# Minibinder substitutions against a fern SHSP domain protein

The target was a small heat shock protein (SHSP) domain-containing protein from the maidenhair fern Adiantum capillus-veneris; the sequence shown may be one domain of it.

Target sequence: MSLGGGGMYVIDSIGELAVDWLETDKAHIIQLDVPGLTKDDLSLQILAGNILHITGMYNDGRVIGGGLRDGIPHVIERPRGNFLRQYKLPSSTLVHYIEVFDDENGVITITIPKKKPYVRNIPIYVMNKL

Starting design, a 93-residue minibinder: SKPVREMTVFIRADRPLNEEEAVEVVFRAVEAIVKQLGREGLKKDEELLALFYVFAKDGKVFIFRVRADIKVEGNILNTNVRVFPKEEIQLNN

The two are predicted to dock like this:
């Protein structure tokens, strides 16, 4: 029954987290918007050899120097709470070479390299022209 | 700027395969495809983009994305073939 397109897909998604996922010839690239967090605030794990497991929790109280929150909230729209994402990685990924980049602007980029292609140059001779 | 052909190719092997063996099957299939294009009078450089499904006898399916850059040089179709592993699936029964 399976269509056999082969690829990554979302297994689990909990909480608020904006995620972009694109694929190039060389890598899968996942970008997360995590305002107020750094890469050290995230837990990134590979489960069962092929599942990218991402968890974290937003900081939700910062007025001056962080910590105690005081005031009357009139609008609450920023992301809050815990988040979890699980993505199935195809067998073409090199999960042990995952790179994580923090732009120090609340965006975390996860780069998952793909296996190199097999390359061959094949000269093909066209027989006798009319 | 040059023409691009797209196709999906299904191949059944008569034995179990590992990845390297499946890749060899793909290279040979691409060679055969390009040879046939030459017989049909291919006269301009072309790019072939293909999705290959290789079914091994033991139920394993290899999925490859292929890029073949065909350069026409007289009587020779010089073809740079790149085979990108995409996925492996084990079918039951």
């Amino acid at each position: 029954m399976s269509l056999g397109g082969g690829g990554m897909y979302v297994i689990d998604s909990i909480g608020e987290l904006a995620v972009d996922w694109l694929e190039t010839d060389k890598a899968h690239i996942i970008q997360l918007d995590v305002p107020g967090l750094t890469k050290d605030d995230l837990s990134l794990q590979i489960l069962a050899g092929n599942i990218l497991h991402i968890t974290g929790m937003y900081n939700d109280g910062r007025v001056i120097g962080g910590g105690l929150r005081d005031g009357i909230p009139h609008v609450i729209e920023r992301p809050r709470g815990n988040f979890l994402r699980q993505y199935k990685l195809p067998s073409s990924t090199l999960v042990h070479y995952i790179e994580v980049f923090d732009d120090e602007n609340g965006v975390i980029t996860i780069t998952i390299p793909k296996k190199k292609p097999y390359v061959r140059n094949i000269p093909i001779y066209v027989m006798n022209k009319l | 700027s040059k023409p691009v052909r797209e196709m999906t190719v299904f191949i059944r092997a008569d034995r179990p395969l590992n990845e390297e063996e499946a890749v060899e099957v793909v290279f040979r299939a691409v060679e055969a495809i390009v040879k046939q294009l030459g017989r049909e009078g291919l006269k301009k450089d072309e790019e072939l983009l293909a999705l290959f499904y290789v079914f091994a006898k033991d139920g394993k399916v290899f999925i490859f994305r292929v890029r073949a850059d065909i350069k026409v040089e007289g009587n020779i179709l010089n073809t740079n073939v790149r085979v990108f592993p995409k996925e492996e699936i084990q079918l039951n029964n």

The site centred on a strand near the target's C-terminus, Y118 to Y125. The binder's fourth strand paired with it through backbone hydrogen bonds, and the binder's first helix lay against its side chains. Further contacts reached target D25 and the loops around G6 and S91.

All structures and outcomes were computed, and none was confirmed by experiment. Each candidate carried one substitution and was compared with the working design, the best sequence up to that point.

## K86L

The binder with K86L was predicted to match the working design. K86, late in the fourth strand, had hydrogen-bonded to target S92 through its backbone. Leucine kept that bond and added another between the two backbones, while binder N80 lost its hydrogen bond to target N121. The lysine's charge appeared dispensable, and the starting sequence stayed in place.

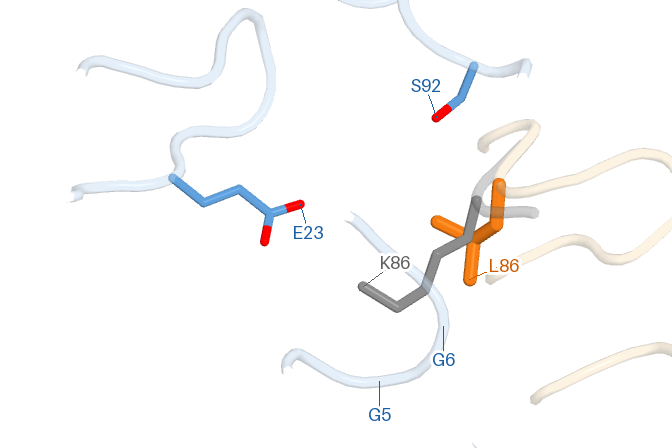
K86L beside target G5, G6, E23 and S92, with the old side chain gray, the new one orange and target residues blue. Only one of the repeated predictions is pictured each time, with dashes for its possible hydrogen bonds; only those that persist from model to model count as bonds in the text.

## R82K

Under R82K, the computed affinity did not move appreciably. Arginine and lysine both rested against target V119 from the fourth strand. Each has a long hydrocarbon stem below its charge, which probably served a valine neighbour equally well. R82 was retained.

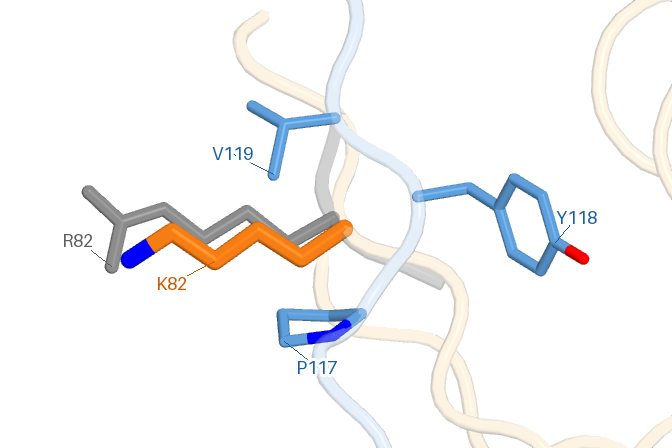
R82K with target P117, Y118 and V119.

## V34L

The V34L variant was predicted to bind about as well as the working design. Leucine took over valine's hydrophobic contact from the first helix to target I124. Binder L77 gained side-chain contact with that isoleucine as binder E31 lost it, suggesting that the extra bulk mostly redistributed the packing. The substitution was not kept.

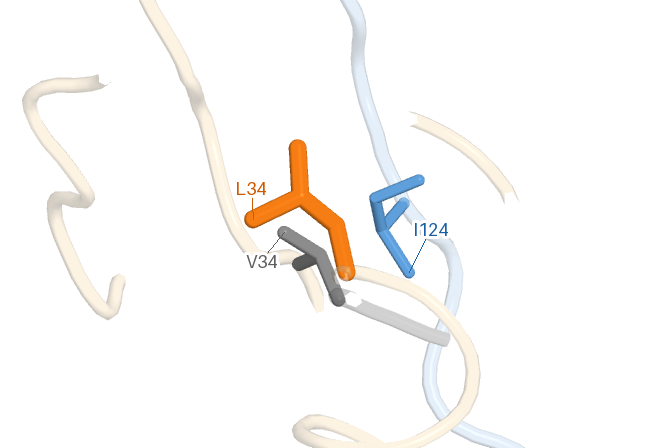
V34L with target I124.

## E31Q

For predicted binding, E31Q was inconsequential and was set aside. Glutamine lay against target I122 and I124 from the first helix, just as glutamate had, although the N80 bond to target N121 disappeared. Isoleucines offer no partner for a charge, so the similar shape of the two side chains probably mattered more.

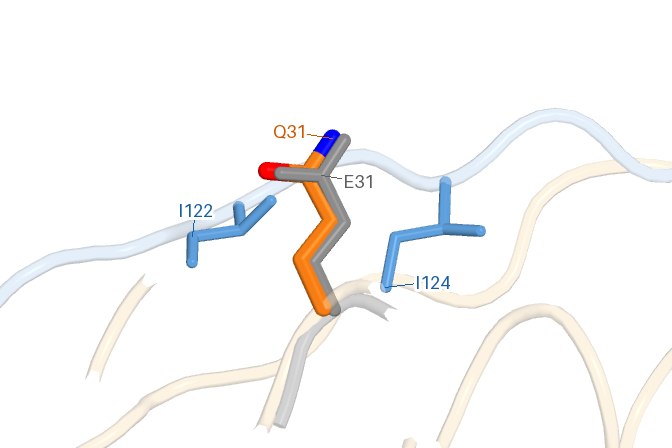
E31Q with target I122 and I124.

## E88A

The binder with E88A performed on a par with the working design in the prediction. At the end of the fourth strand, E88 had hydrogen-bonded to target S91 through its backbone. Alanine did the same, which would explain why the carboxylate was not missed. E88 stayed.

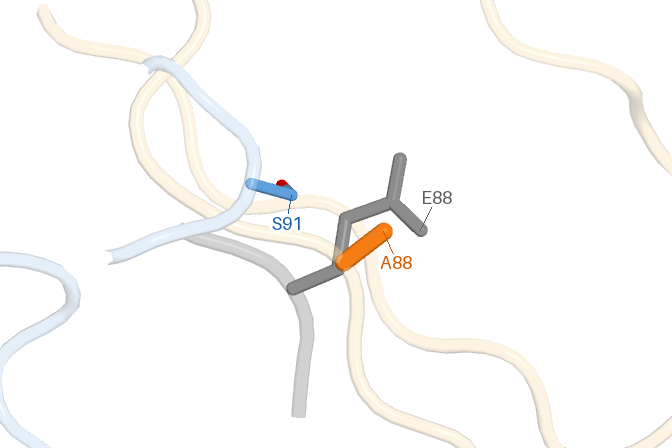
E88A with target S91.

## F27L

Under F27L, the modelled affinity held steady. The phenylalanine in the first helix had spanned target Y118, V119 and R120, whereas the smaller leucine reached only R120. The contacts did not explain why this narrower coverage cost so little. The working design kept F27.

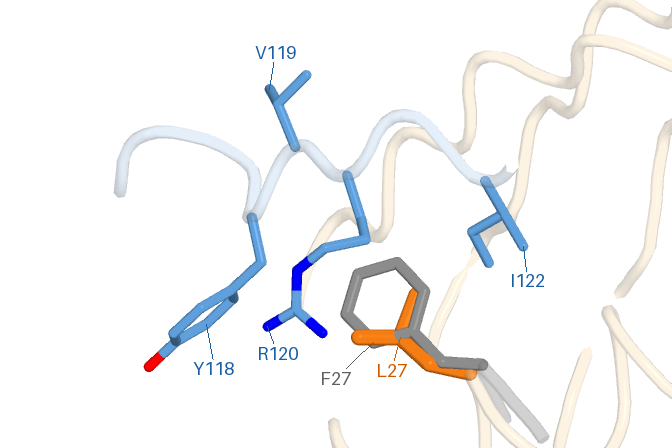
F27L with target Y118, V119, R120 and I122.

## Y53F

The Y53F variant was expected to bind the target about as well, and was not adopted. Y53, in the second strand, had only grazed target L3 and G4. Without the hydroxyl, the ring had no consistent contact with the target, but there had apparently been little to lose.

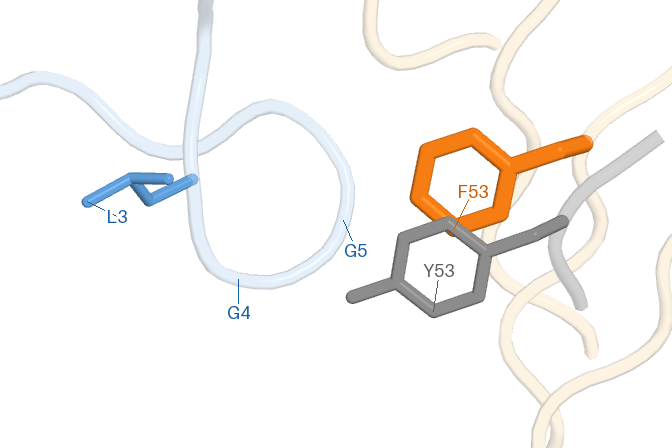
Y53F with target L3, G4 and G5.

## E20Q

For computed binding, E20Q made no real difference. Both glutamate and glutamine sat in the first helix at the fringe of target Y118. With no salt bridge to the target at stake, removing the charge seemed to matter little. E20 remained.

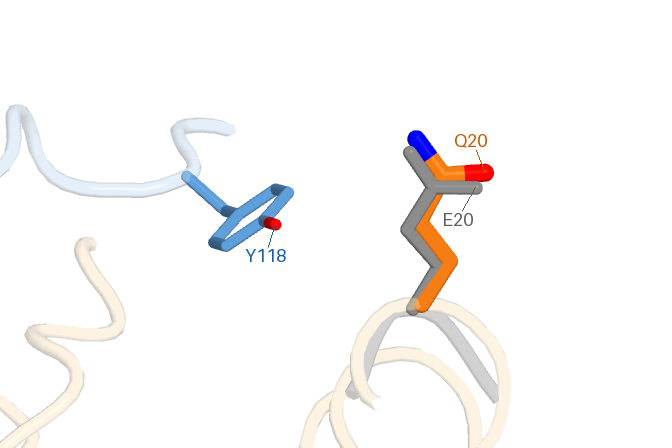
E20Q with target Y118.

## E24W

The binder with E24W was predicted to equal the working design. E24, in the first helix, had formed a salt bridge with target R120. Tryptophan lay against the arginine instead, a common arrangement for an aromatic ring and a cation, and binder N80 lost its bond to target N121. Either the new contact compensated or the salt bridge had contributed little. The substitution was dropped.

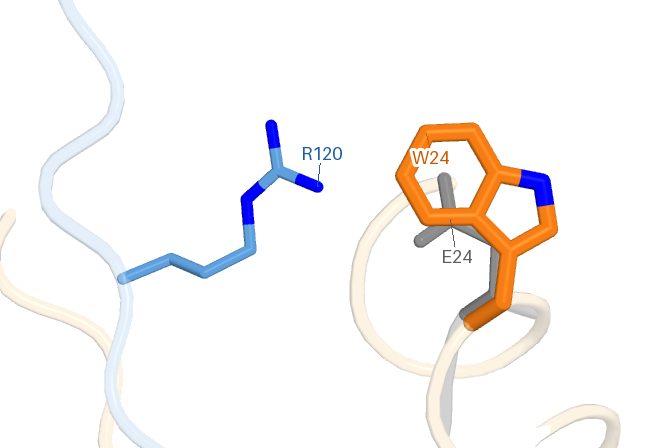
E24W with target R120.

## E20L

Under E20L, the predicted affinity stayed level. Leucine turned glutamate's glancing approach to target Y118 into proper packing, as suits a nonpolar side chain beside a ring. Elsewhere, binder E87 gained a hydrogen bond to target S91 and binder N80 lost its bond to target N121. With no net benefit, E20 was kept.

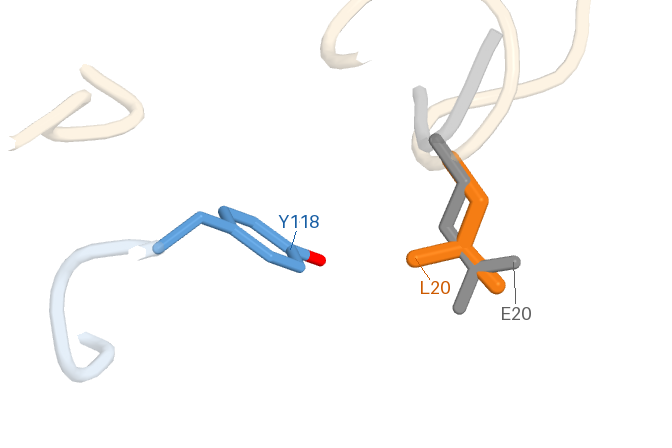
E20L with target Y118.

## I76V

The I76V variant was modelled as binding about equally well. At the start of the fourth strand, valine preserved isoleucine's contacts with target P123 and Y125. Both are branched, nonpolar residues that favor strands, and the extra carbon appeared unnecessary. The working design was unchanged.

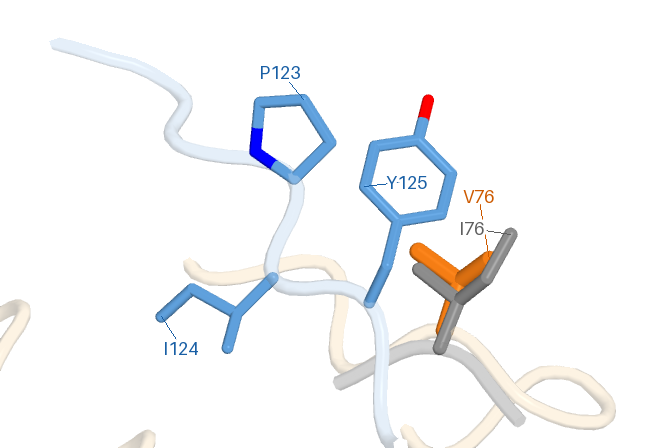
I76V with target P123, I124 and Y125.

## E24V

For predicted binding, E24V was neutral and was not carried forward. Valine gave up the salt bridge to target R120 and made no lasting contact in its place; binder N80 again let go of target N121. Read alongside E24W, this suggested that the salt bridge contributed little, since it could be removed without any replacement.

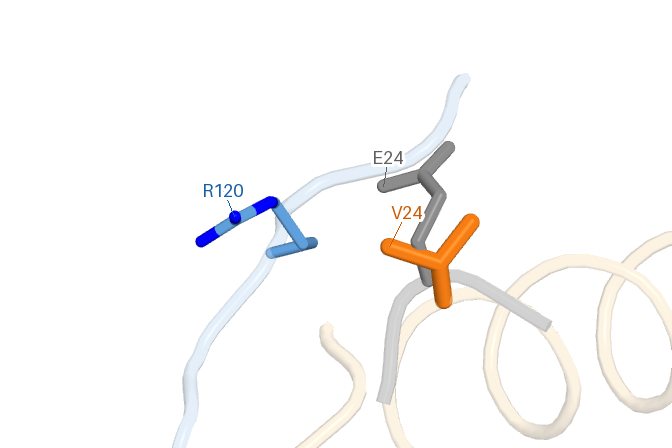
E24V with target R120.

## F84V

The binder with F84V was predicted to underperform the working design. From the fourth strand, F84 had lain against target D25 and P117, but valine only brushed P117. The salt bridge from binder R67 to target D25 also vanished, as did binder E87's contact with target G6 and its hydrogen bond to the S91 backbone. The ring may therefore have supported its neighbours as well as filling space. F84 was retained.

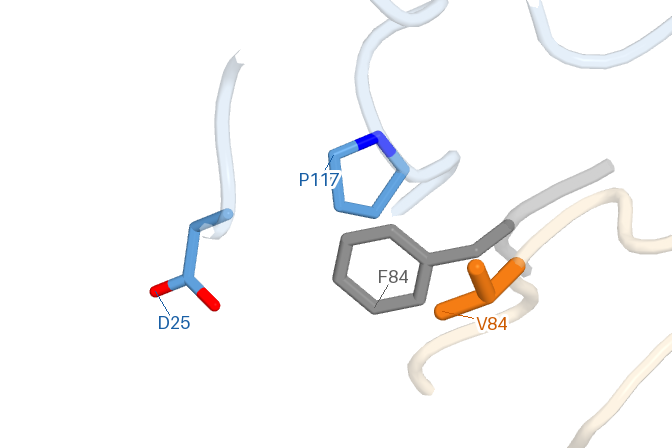
F84V with target D25 and P117.

## V34Y

Under V34Y, the expected affinity was essentially unchanged. Despite its size, tyrosine made only marginal contact with target I124, where valine had fitted closely. Binder T79 and K86 gained hydrogen bonds to the target backbone, while binder V81 and E87 lost contact with target I122 and G6, respectively. Position 34 seemed tolerant, and valine stayed.

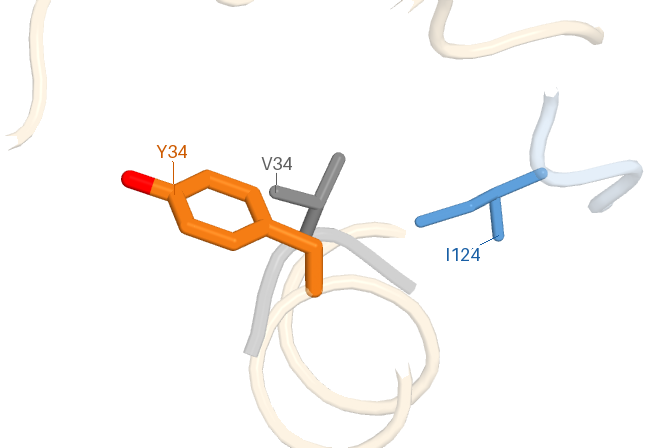
V34Y with target I124.

## K86S

The K86S variant was predicted to bind much like the working design. Serine preserved the backbone hydrogen bond to target S92. Long and charged, nonpolar, and small and polar side chains had now fared alike here, consistent with an interaction carried by the main chain. K86 was left in place.

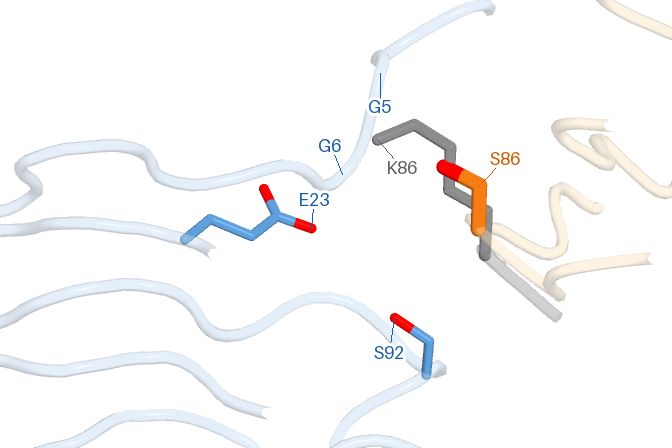
K86S with target G5, G6, E23 and S92.

## E87D

For predicted binding, E87D was beneficial, and this candidate became the working design. Like glutamate, aspartate sat against target G6 and P90 from the fourth strand and hydrogen-bonded to the target's S91 backbone. The unchanged contacts did not account for the gain. One possibility is that the shorter, less flexible side chain held the same charge more precisely between the two target loops.

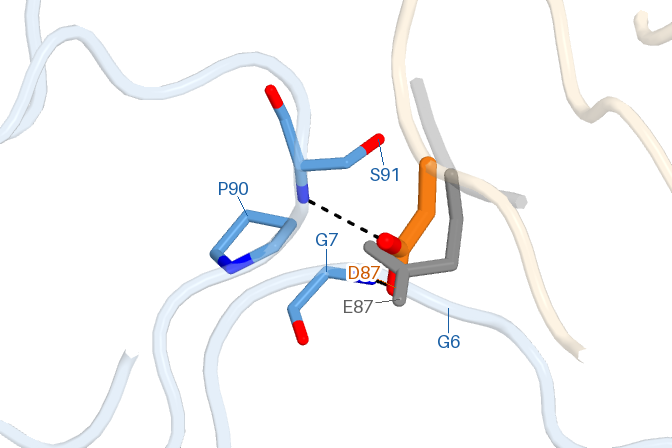
E87D with target G6, G7, P90 and S91.

## L77S

The binder with L77S was computed to match the working design, which now carried D87. In the fourth strand, L77 had paired with the backbone of target I124 and contacted V126; serine paired with target Y125 and contacted M127. Binder E31 and K35 likewise moved from target I124 to Y125, binder V34 lost I124, and binder L42 met M127. The target's tail appeared to have slipped by one residue, so a similar outcome concealed a different arrangement. L77 was kept.

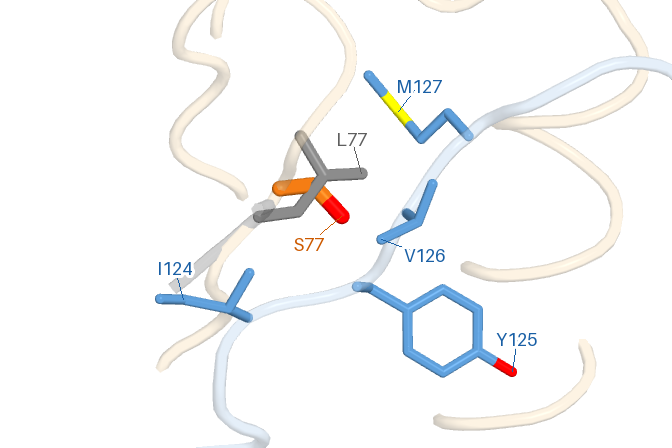
L77S with target I124, Y125, V126 and M127.

## F84M

Under F84M, the predicted affinity moved downward, and the substitution was rejected. Methionine kept phenylalanine's contact with target P117 but lost the one with D25, and the salt bridge from binder R67 to D25 broke again. Since valine had shared those two losses, hydrophobicity alone seemed insufficient. A broad, rigid ring probably spanned this gap better.

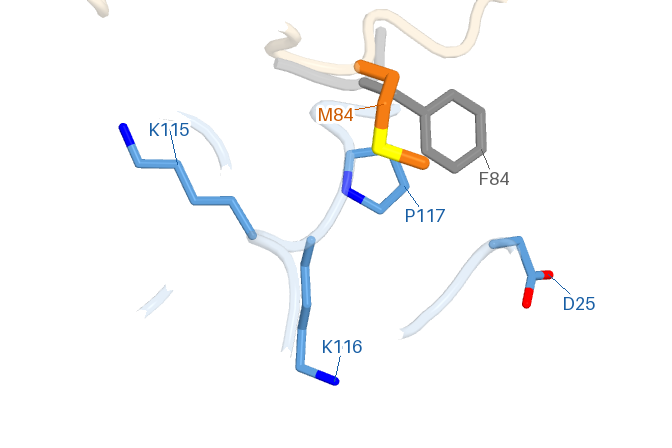
F84M with target D25, K115, K116 and P117.

## N78D

The N78D variant was predicted to bind the target better and became the working design. In the fourth strand, asparagine had only skimmed target I122 and P123, whereas aspartate hydrogen-bonded to target N121. A carboxylate is a strong acceptor for an amide's NH group, which may explain the gain. Binder K86 also acquired a hydrogen bond to the target's G5 backbone and a contact with G7, so the benefit may not have been wholly local.

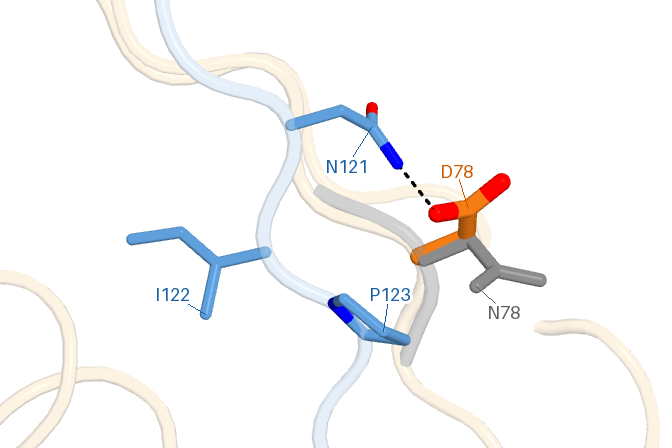
N78D with target N121, I122 and P123.

## The resulting design

The best design overall carried E87D and N78D. It was predicted to bind far better than the starting design, with a confidently modelled interface.

Final sequence: SKPVREMTVFIRADRPLNEEEAVEVVFRAVEAIVKQLGREGLKKDEELLALFYVFAKDGKVFIFRVRADIKVEGNILDTNVRVFPKDEIQLNN

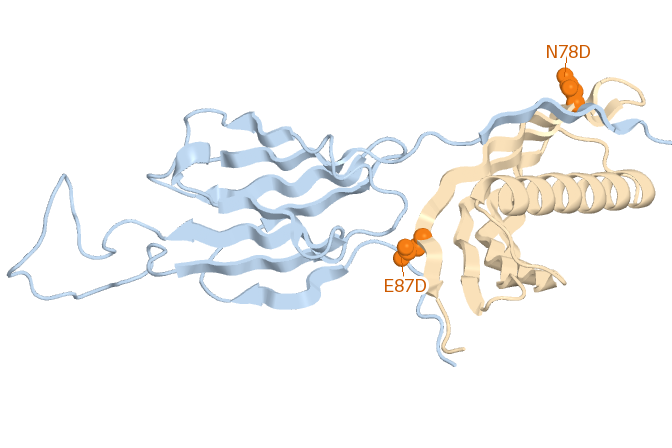
The whole final complex, with the target pale blue, the binder pale orange and the side chains that differ from the start, D78 and D87, as orange spheres.

## What the predictions favor against this target

The predicted interface rested on strand pairing, with binder L77, T79, V81 and V83 bonded to the backbones of target I124, I122, R120 and Y118. Binder V23, F27, V34 and I76 supplied nonpolar cover along that target strand, and binder E19 engaged target K115 and Y118. Several of these positions were never varied, so their importance was inferred from structure alone.

Side-chain preferences emerged at three binder positions. The predictions favored phenylalanine at 84, against target D25 and P117 and near the R67 salt bridge. They favored aspartate over glutamate at 87, among target G6, P90 and S91, and aspartate over asparagine at 78, where it hydrogen-bonded to target N121.

Binder positions 20, 24, 27, 31, 34, 53, 76, 82, 86 and 88 tolerated the substitutions tried one at a time, and extra hydrophobic bulk on the helix brought no predicted gain. Serine at 77 was also tolerated, though it shifted the modelled pairing. The change to avoid was replacing the ring at 84 with a smaller or more flexible nonpolar side chain.